Researcher: The target is an SH3b domain-containing protein from Cyanophyceae, possibly just one domain of it: MTLDKLRSAFLLSTFALAALASLGTPVFARGISTLKAADPNTRINVRTQPTIKSSAPQYGLPGDKVEVIKCVQDKDTKNSDLNWCEVKFVKSKAVGWIRSDFIIFADGGE
The starting design is an antibody Fv: VH: EVQLVESGGNLVQPGGSLRLSCEVSGFTLSSYEMSWVRQAPGQGLEWLSIIYKGGDADYAESVKDRFTISRPDSKNTLYLQMNSLRAEDTGTYFCARGSESNGINFDVWGQGTTVTVSS VL: DIQMTQSPSSLSASVGDRVTITCQASQDIYFNLNWYQQKPGKAPKLLIYGADSLHTGVSSKFSGSGSGTHFTLTISSLQPEDIATYYCQQADRLPTSFGGGTKVEIK

Folding the sequences together gives this model.
Amino acid sequence: MTLDKLRSAFLLSTFALAALASLGTPVFARGISTLKAADPNTRINVRTQPTIKSSAPQYGLPGDKVEVIKCVQDKDTKNSDLNWCEVKFVKSKAVGWIRSDFIIFADGGE
Amino acid sequence: EVQLVESGGNLVQPGGSLRLSCEVSGFTLSSYEMSWVRQAPGQGLEWLSIIYKGGDADYAESVKDRFTISRPDSKNTLYLQMNSLRAEDTGTYFCARGSESNGINFDVWGQGTTVTVSS
Amino acid sequence: DIQMTQSPSSLSASVGDRVTITCQASQDIYFNLNWYQQKPGKAPKLLIYGADSLHTGVSSKFSGSGSGTHFTLTISSLQPEDIATYYCQQADRLPTSFGGGTKVEIK
């Protein structure tokens, strides 16, 4: 079971966990990004490879914090405008690939 | 009120060609993955093709190299060009919108247009 | 490619009955399974996505469960407006595929 599936009630940085609802708080180091979607209950697929053709054994939720490891162009299309980013979830440490349109990249990314 | 309206279904001879259209309203077409799905008379659903947000496409093996999905900018219209038609291509053709969360979760469908390929 | 097998292919039940439809995937699709309802002469309509999540505006009489390769759709109390063919779909990866459908009728 990953952190993504536990769906704790609130969002926290790693060392401000006890104040999840109140963390308007320490701005953490650059490189911490946040997952987004219009519907807060959206399950964002976390894939084993940077392609919709790979399996999606896990999911993230809007608001989840991730470190972006690297991004690549979609490997299965010649002219894809899609990027896939390998991310590490801050809380669960799970690693997988998420399409870049689900990511608010670091640098004040709310 | 999101809406998809297919048109262009017709009677055509084997080996012939046909172009289907799907006019969209209520959303920006280029912001979603879009697919074509068909249904032979009295049969189940078969996914045929997807066009990604950026315009690249993928196809089911059954139609690869015969069908082309496209989405010209500024038209709010999705197309399916069908070449080298066969009797087994007979059916109702739906355009479908992929959800934000997963582009192959089809959350909006048109009512379909009927293609008949007869010898 | 992943094949989807639905059972039964058809069923007939009384008004008020609890109805269960099953779907099996030829490979692990985790929780990436959708259910669609298609009423006669109409387009399909998404009911359930991600195995158990109700699509917006869908009645809570529909529920989904399962993971891995075995999934179920349940209609808690069958009514005349539920006469339809129900399809499962694996949405784990392309190429996506549908089950053969389950036609539900009232006897």
How does it sit?

Modeller: The structures and outcomes here are all predictions, with no measured affinity behind them. Numbering is sequential along each chain; H: and L: mark the antibody's heavy and light chains, and unprefixed residues are the target's.

The light chain covers the stretch from Ile52 to Tyr59. L:Phe31 lies against Pro57, Gln58 and Tyr59, while L:Asn32 and L:Asp92 hydrogen-bond to the Ala56 backbone. H:Tyr52 rests on Ile52 and Thr77. Salt bridges join H:Glu33 to Arg99, H:Lys53 to Asp101, H:Asp58 to Lys53 and L:Asp52 to Arg43.

Researcher: What does H:D56S+H:A57S do in CDR-H2?

Modeller: It comes out level with the start in the prediction. H:Ser56 touches Thr77 as the aspartate does, suggesting that this contact needs no charge, and position 57 has no lasting contact either way. The starting design remains the template, the best so far on which each step builds.

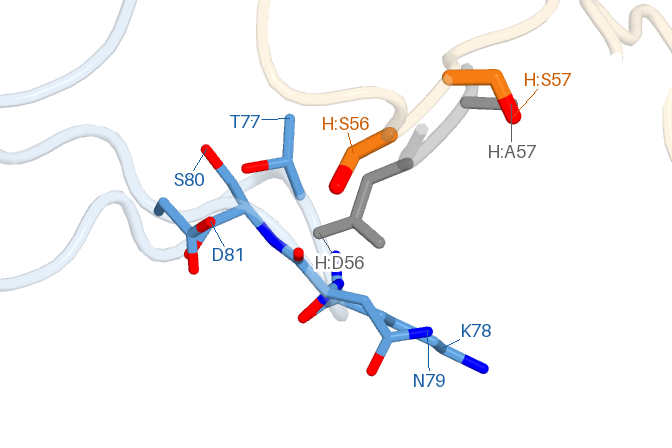
H:D56S+H:A57S near Thr77 and Ser80, with old side chains gray, new ones orange and target residues blue. In every panel, a dashed line is a polar contact in that particular model; the discussion ignores those that don't recur across predictions.

Researcher: And L:D92E, in CDR-L3?

Modeller: That falls behind in the prediction. L:Asp92 lies against Ser55, bonds to the Ala56 backbone and uses its own backbone to bond to Arg47. Glutamate keeps all this and adds a hydrogen bond to Ser55, but neighbouring L:Arg93 loses touch with that serine. The extra length may crowd the loop.

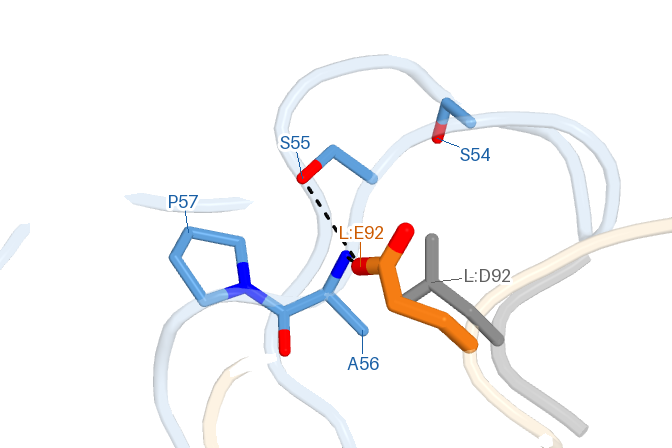
L:D92E beside Ser55, Ala56 and Pro57.

Researcher: What about the smaller L:D92S?

Modeller: It comes out far behind, with no reliable placement predicted for the complex. There are no new contacts to read, but being small and polar does not appear sufficient to replace aspartate.

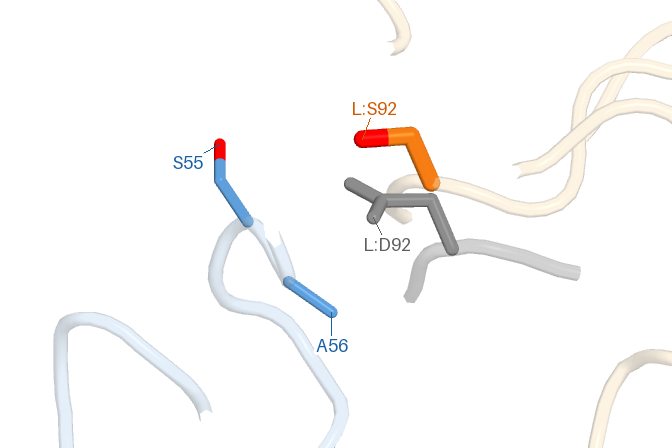
L:D92S beside Ser55 and Ala56.

Researcher: And L:D92W?

Modeller: The prediction puts this far behind too, again without a trustworthy pose. A bulky indole may fit poorly where aspartate meets Ser55 and Ala56.

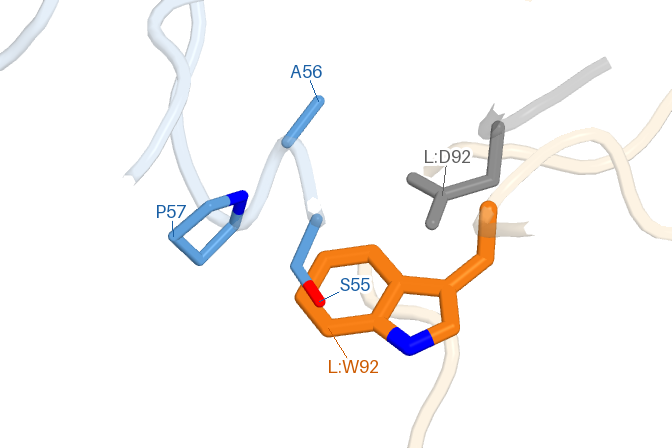
L:D92W with Ser55, Ala56 and Pro57.

Researcher: How does H:Y52F fare in CDR-H2?

Modeller: It draws level in the prediction, so the template stays. Phenylalanine keeps the tyrosine's contacts with Ile52 and Thr77 and also touches Asp76. The hydroxyl seems dispensable.

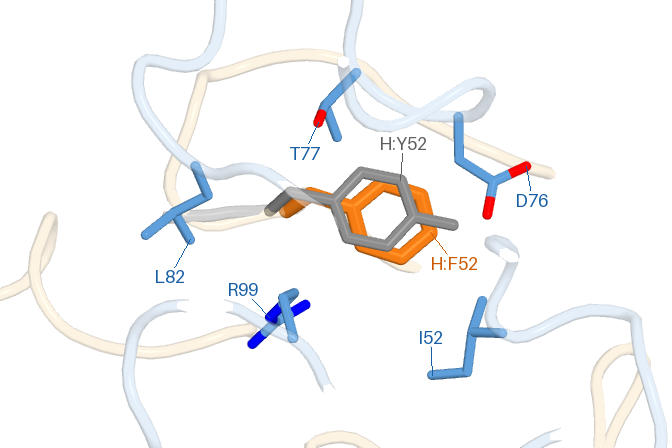
H:Y52F near Ile52, Asp76 and Thr77.

Researcher: What about H:Y52W+L:F31W?

Modeller: The pair lands far behind, and its predicted pose is unreliable. Both substitutions enlarge rings that already lie against the target, H:Tyr52 at Ile52 and Thr77, and L:Phe31, in CDR-L1, along Pro57 to Tyr59. Crowding is plausible, but either could be responsible.

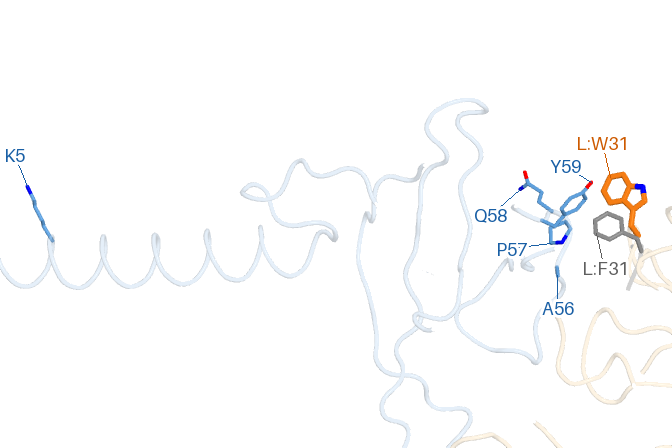
L:F31W beside Pro57, Gln58 and Tyr59.

Researcher: And H:G54S+H:E100Y?

Modeller: This comes out ahead in the prediction and becomes the template. In CDR-H2, serine reaches Ser80, where glycine has no steady partner. In CDR-H3, tyrosine gives up the glutamate's hydrogen bond to the Ala38 backbone and brushes Asp39, Thr42 and Phe102. Removing a negative charge near Asp39 may help, but the new contacts are modest and neither substitution can be credited alone.

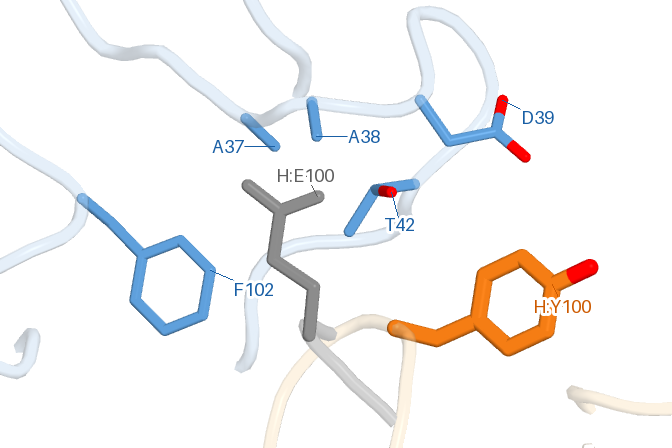
H:E100Y near Ala38, Asp39, Thr42 and Phe102.

Researcher: What does L:L94Y do in CDR-L3?

Modeller: In the prediction it comes out behind the new template. Like leucine, tyrosine rests on Ile52 and shares a backbone-to-backbone hydrogen bond with it. Elsewhere, L:Arg93 loses Ser54, H:Ser54 trades Ser80 for a bond to Thr77, and H:Ser101 gains Phe102. The ring may shift the fit, though the local contacts do not explain the loss.

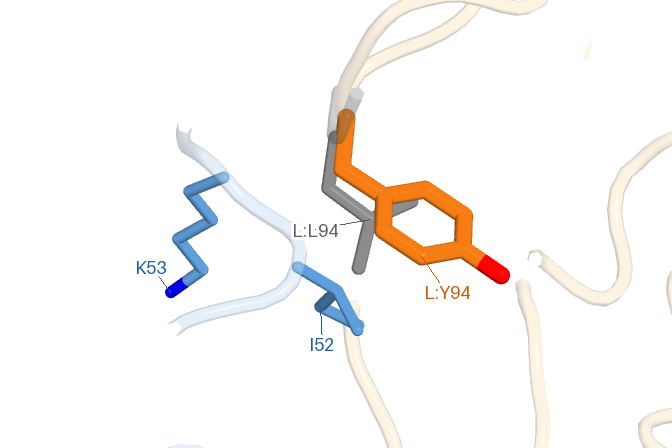
L:L94Y beside Ile52 and Lys53.

Researcher: And H:S101Q+L:D92W?

Modeller: Far behind, with no dependable pose predicted. In the template, H:Ser101 of CDR-H3 hydrogen-bonds to Asn45 and the Arg43 backbone, which a longer glutamine might disturb. But L:D92W alone has a similar effect on the starting design, so this says little about glutamine.

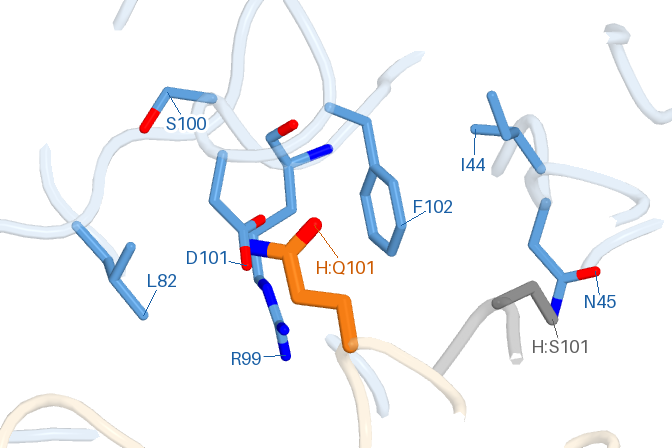
H:S101Q laid onto the earlier design's pose, near Ile44, Asn45 and Phe102.

Researcher: What happens with L:F31Y+L:N32E in CDR-L1?

Modeller: The prediction leaves it far behind and cannot place it with confidence. It adds a hydroxyl to the ring lying along Pro57 to Tyr59, and replaces the amide that bonds to the Ala56 backbone with a longer, charged group. Glutamate cannot donate a side-chain hydrogen bond as asparagine can, which may matter, but the two effects are inseparable here.

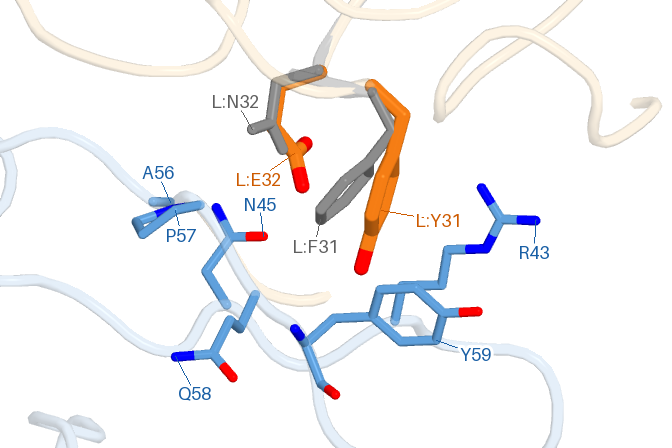
L:F31Y+L:N32E laid onto the earlier design's pose, beside Ala56, Pro57, Gln58 and Tyr59.

Researcher: And L:L94K?

Modeller: It comes out behind in the prediction. Lysine only grazes Ile52 and Lys53, losing the leucine's packing and backbone bond, and the salt bridge from H:Asp58 to Lys53 disappears. A positive charge probably suits neither the hydrophobic isoleucine nor the neighbouring lysine.

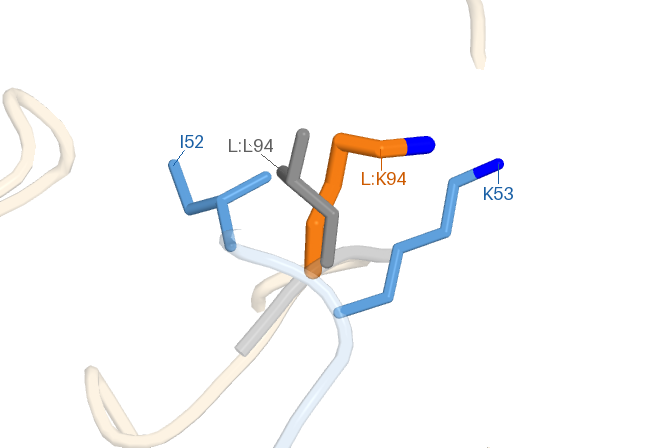
L:L94K next to Ile52 and Lys53.

Researcher: What about H:N102E in CDR-H3?

Modeller: That substitution moves ahead in the prediction and joins the template. Asparagine contacts only Ile52. Glutamate keeps that contact, forms a salt bridge with Arg47, hydrogen-bonds to Asn45 and lies against Trp84. Its extra reach and negative charge probably let it engage these strand residues, with the arginine as a complementary partner.

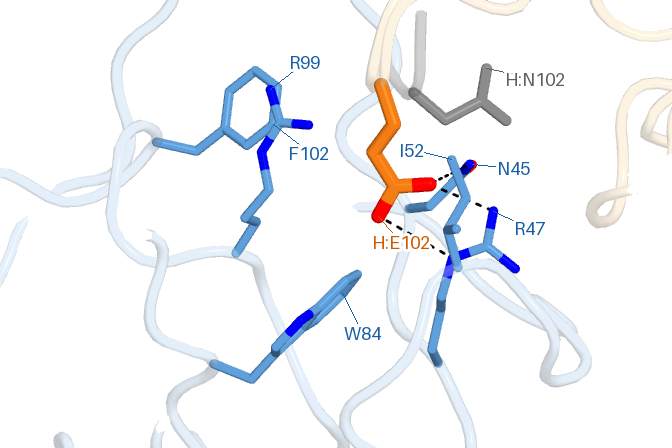
H:N102E among Asn45, Arg47, Ile52 and Trp84.

Researcher: How about H:S101G+L:N32Y?

Modeller: This step comes out far behind in the prediction. Glycine loses the serine's hydrogen bonds to Arg43 and Asn45. L:Tyr32 keeps the Ala56 backbone bond and adds contacts with Asn45 and Gln58, yet H:Glu102 loses its bond to Asn45, L:Tyr49 its bond to Asn41 and L:Ser53 its bond to Arg43. The polar network seems to unravel, through either substitution or both.

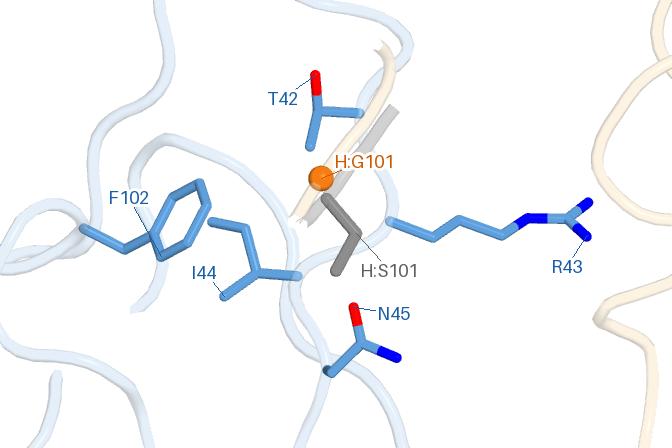
H:S101G near Thr42, Arg43, Asn45 and Phe102.

Researcher: And L:D92Y?

Modeller: Here the prediction is behind the template. Tyrosine preserves the aspartate's contacts and also lies against Ala56, but L:Asn32 switches its bond from Ala56 to Asn45, H:Ser101 loses a bond to Asn45, and H:Glu102 leaves Trp84. With glutamate, serine and tryptophan also behind, this position appears to favor aspartate's particular combination of length and charge.

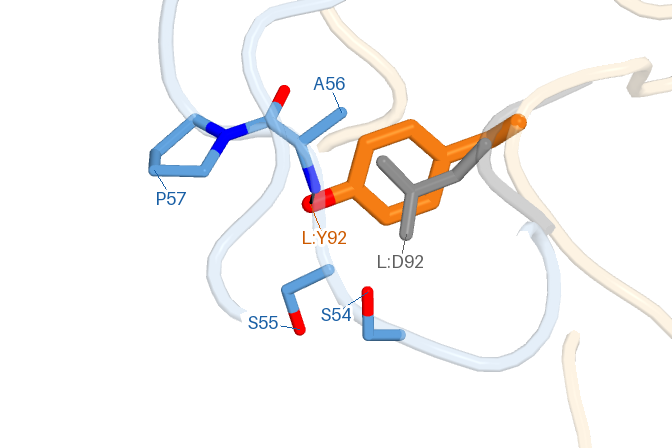
L:D92Y beside Ser54, Ser55, Ala56 and Pro57.

Researcher: What does L:R93S+L:L94R give?

Modeller: A design far behind in the prediction. L:Arg93 lies along Lys53, Ser54 and Ser55, whereas serine only skims the area. L:Arg94 retains the leucine's contacts with Ile52, but H:Glu102 loses Trp84. Both the lost packing and a positive charge at position 94 could contribute.

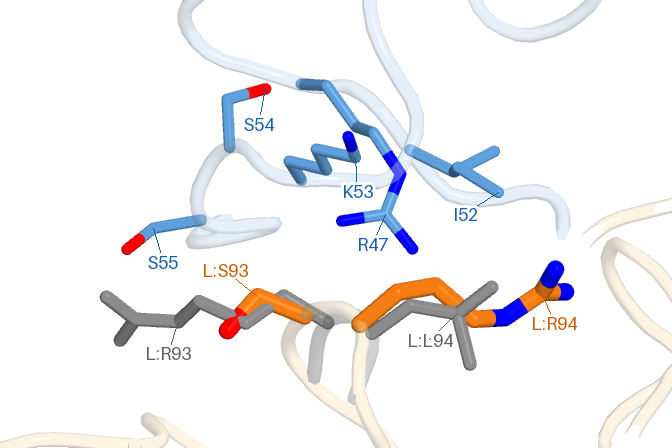
L:R93S+L:L94R with Arg47, Ile52, Lys53, Ser54 and Ser55.

Researcher: And H:S54R+L:Y49N?

Modeller: It comes out even in the prediction and is not carried forward. H:Ser54 has only glancing contacts in this template, while arginine rests on Ser80 and forms a salt bridge with Asp81. In the light-chain framework, asparagine loses the tyrosine's bond to the Asn41 backbone, and bonds from H:Ser101 to Asn45 and L:Ser53 to Arg43 also go. Gains and losses may cancel.

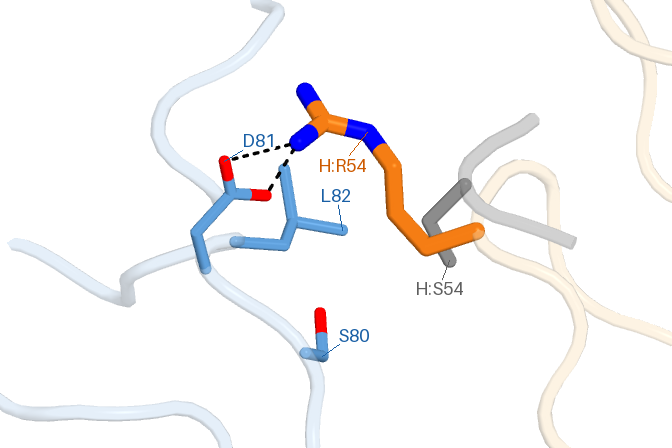
H:S54R near Ser80, Asp81 and Leu82.

Researcher: What about H:Y52M?

Modeller: The prediction is level, leaving the template unchanged. Methionine keeps Ile52 but loses Thr77, which H:Asp56 now hydrogen-bonds. A hydrophobic side chain seems sufficient here even without a ring.

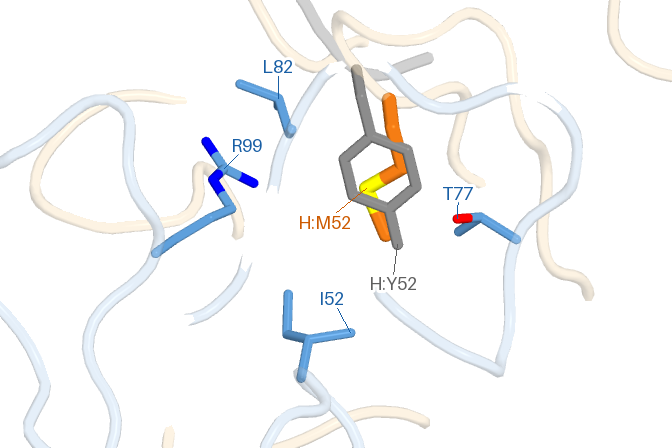
H:Y52M near Ile52, Thr77 and Leu82.

Researcher: Which design is best overall?

Modeller: The one carrying H:G54S+H:E100Y+H:N102E, which comes out far ahead of the start in the prediction, with a confidently modelled interface. Its sequence is: VH: EVQLVESGGNLVQPGGSLRLSCEVSGFTLSSYEMSWVRQAPGQGLEWLSIIYKSGDADYAESVKDRFTISRPDSKNTLYLQMNSLRAEDTGTYFCARGSYSEGINFDVWGQGTTVTVSS VL: DIQMTQSPSSLSASVGDRVTITCQASQDIYFNLNWYQQKPGKAPKLLIYGADSLHTGVSSKFSGSGSGTHFTLTISSLQPEDIATYYCQQADRLPTSFGGGTKVEIK

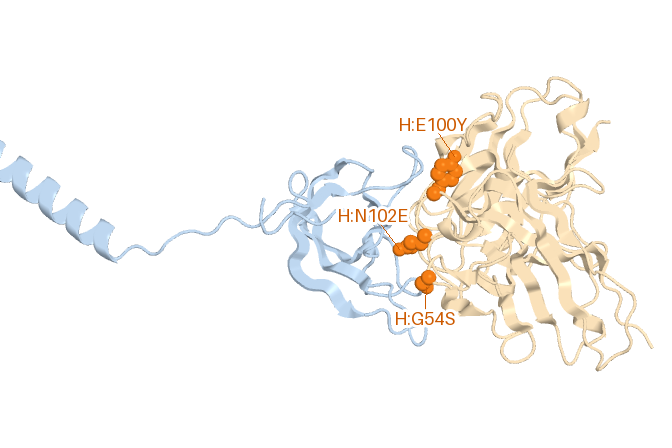
The final complex, with the target pale blue, the binder pale orange and side chains that differ from the start as orange spheres.

Researcher: So what does this target want from a binder?

Modeller: The predictions favor glutamate at H:102, reaching Arg47, Asn45 and Trp84, with serine at H:101 bonding to Asn45 and the Arg43 backbone. They favor aspartate at L:92 against Ser55 and Ala56, and leucine at L:94 against Ile52. H:Tyr100, which ends up against Asp39 and Asn41, and H:Ser54 are supported only as a pair.

L:Phe31, L:Asn32 and L:Arg93 are worth keeping along Lys53 to Tyr59, though the evidence for them, as for H:Ser101, comes from paired substitutions. The salt bridges to Arg43, Lys53, Arg99 and Asp101 persist in the best design but are never tested directly. H:52 accepts tyrosine, phenylalanine or methionine, and H:56 and H:57 tolerate serine.

The predictions argue against replacing L:Asp92, putting tyrosine or a positive charge at L:94, enlarging the rings at H:52 and L:31 together, and gaining local contacts at the expense of the hydrogen bonds around Arg43 and Asn45.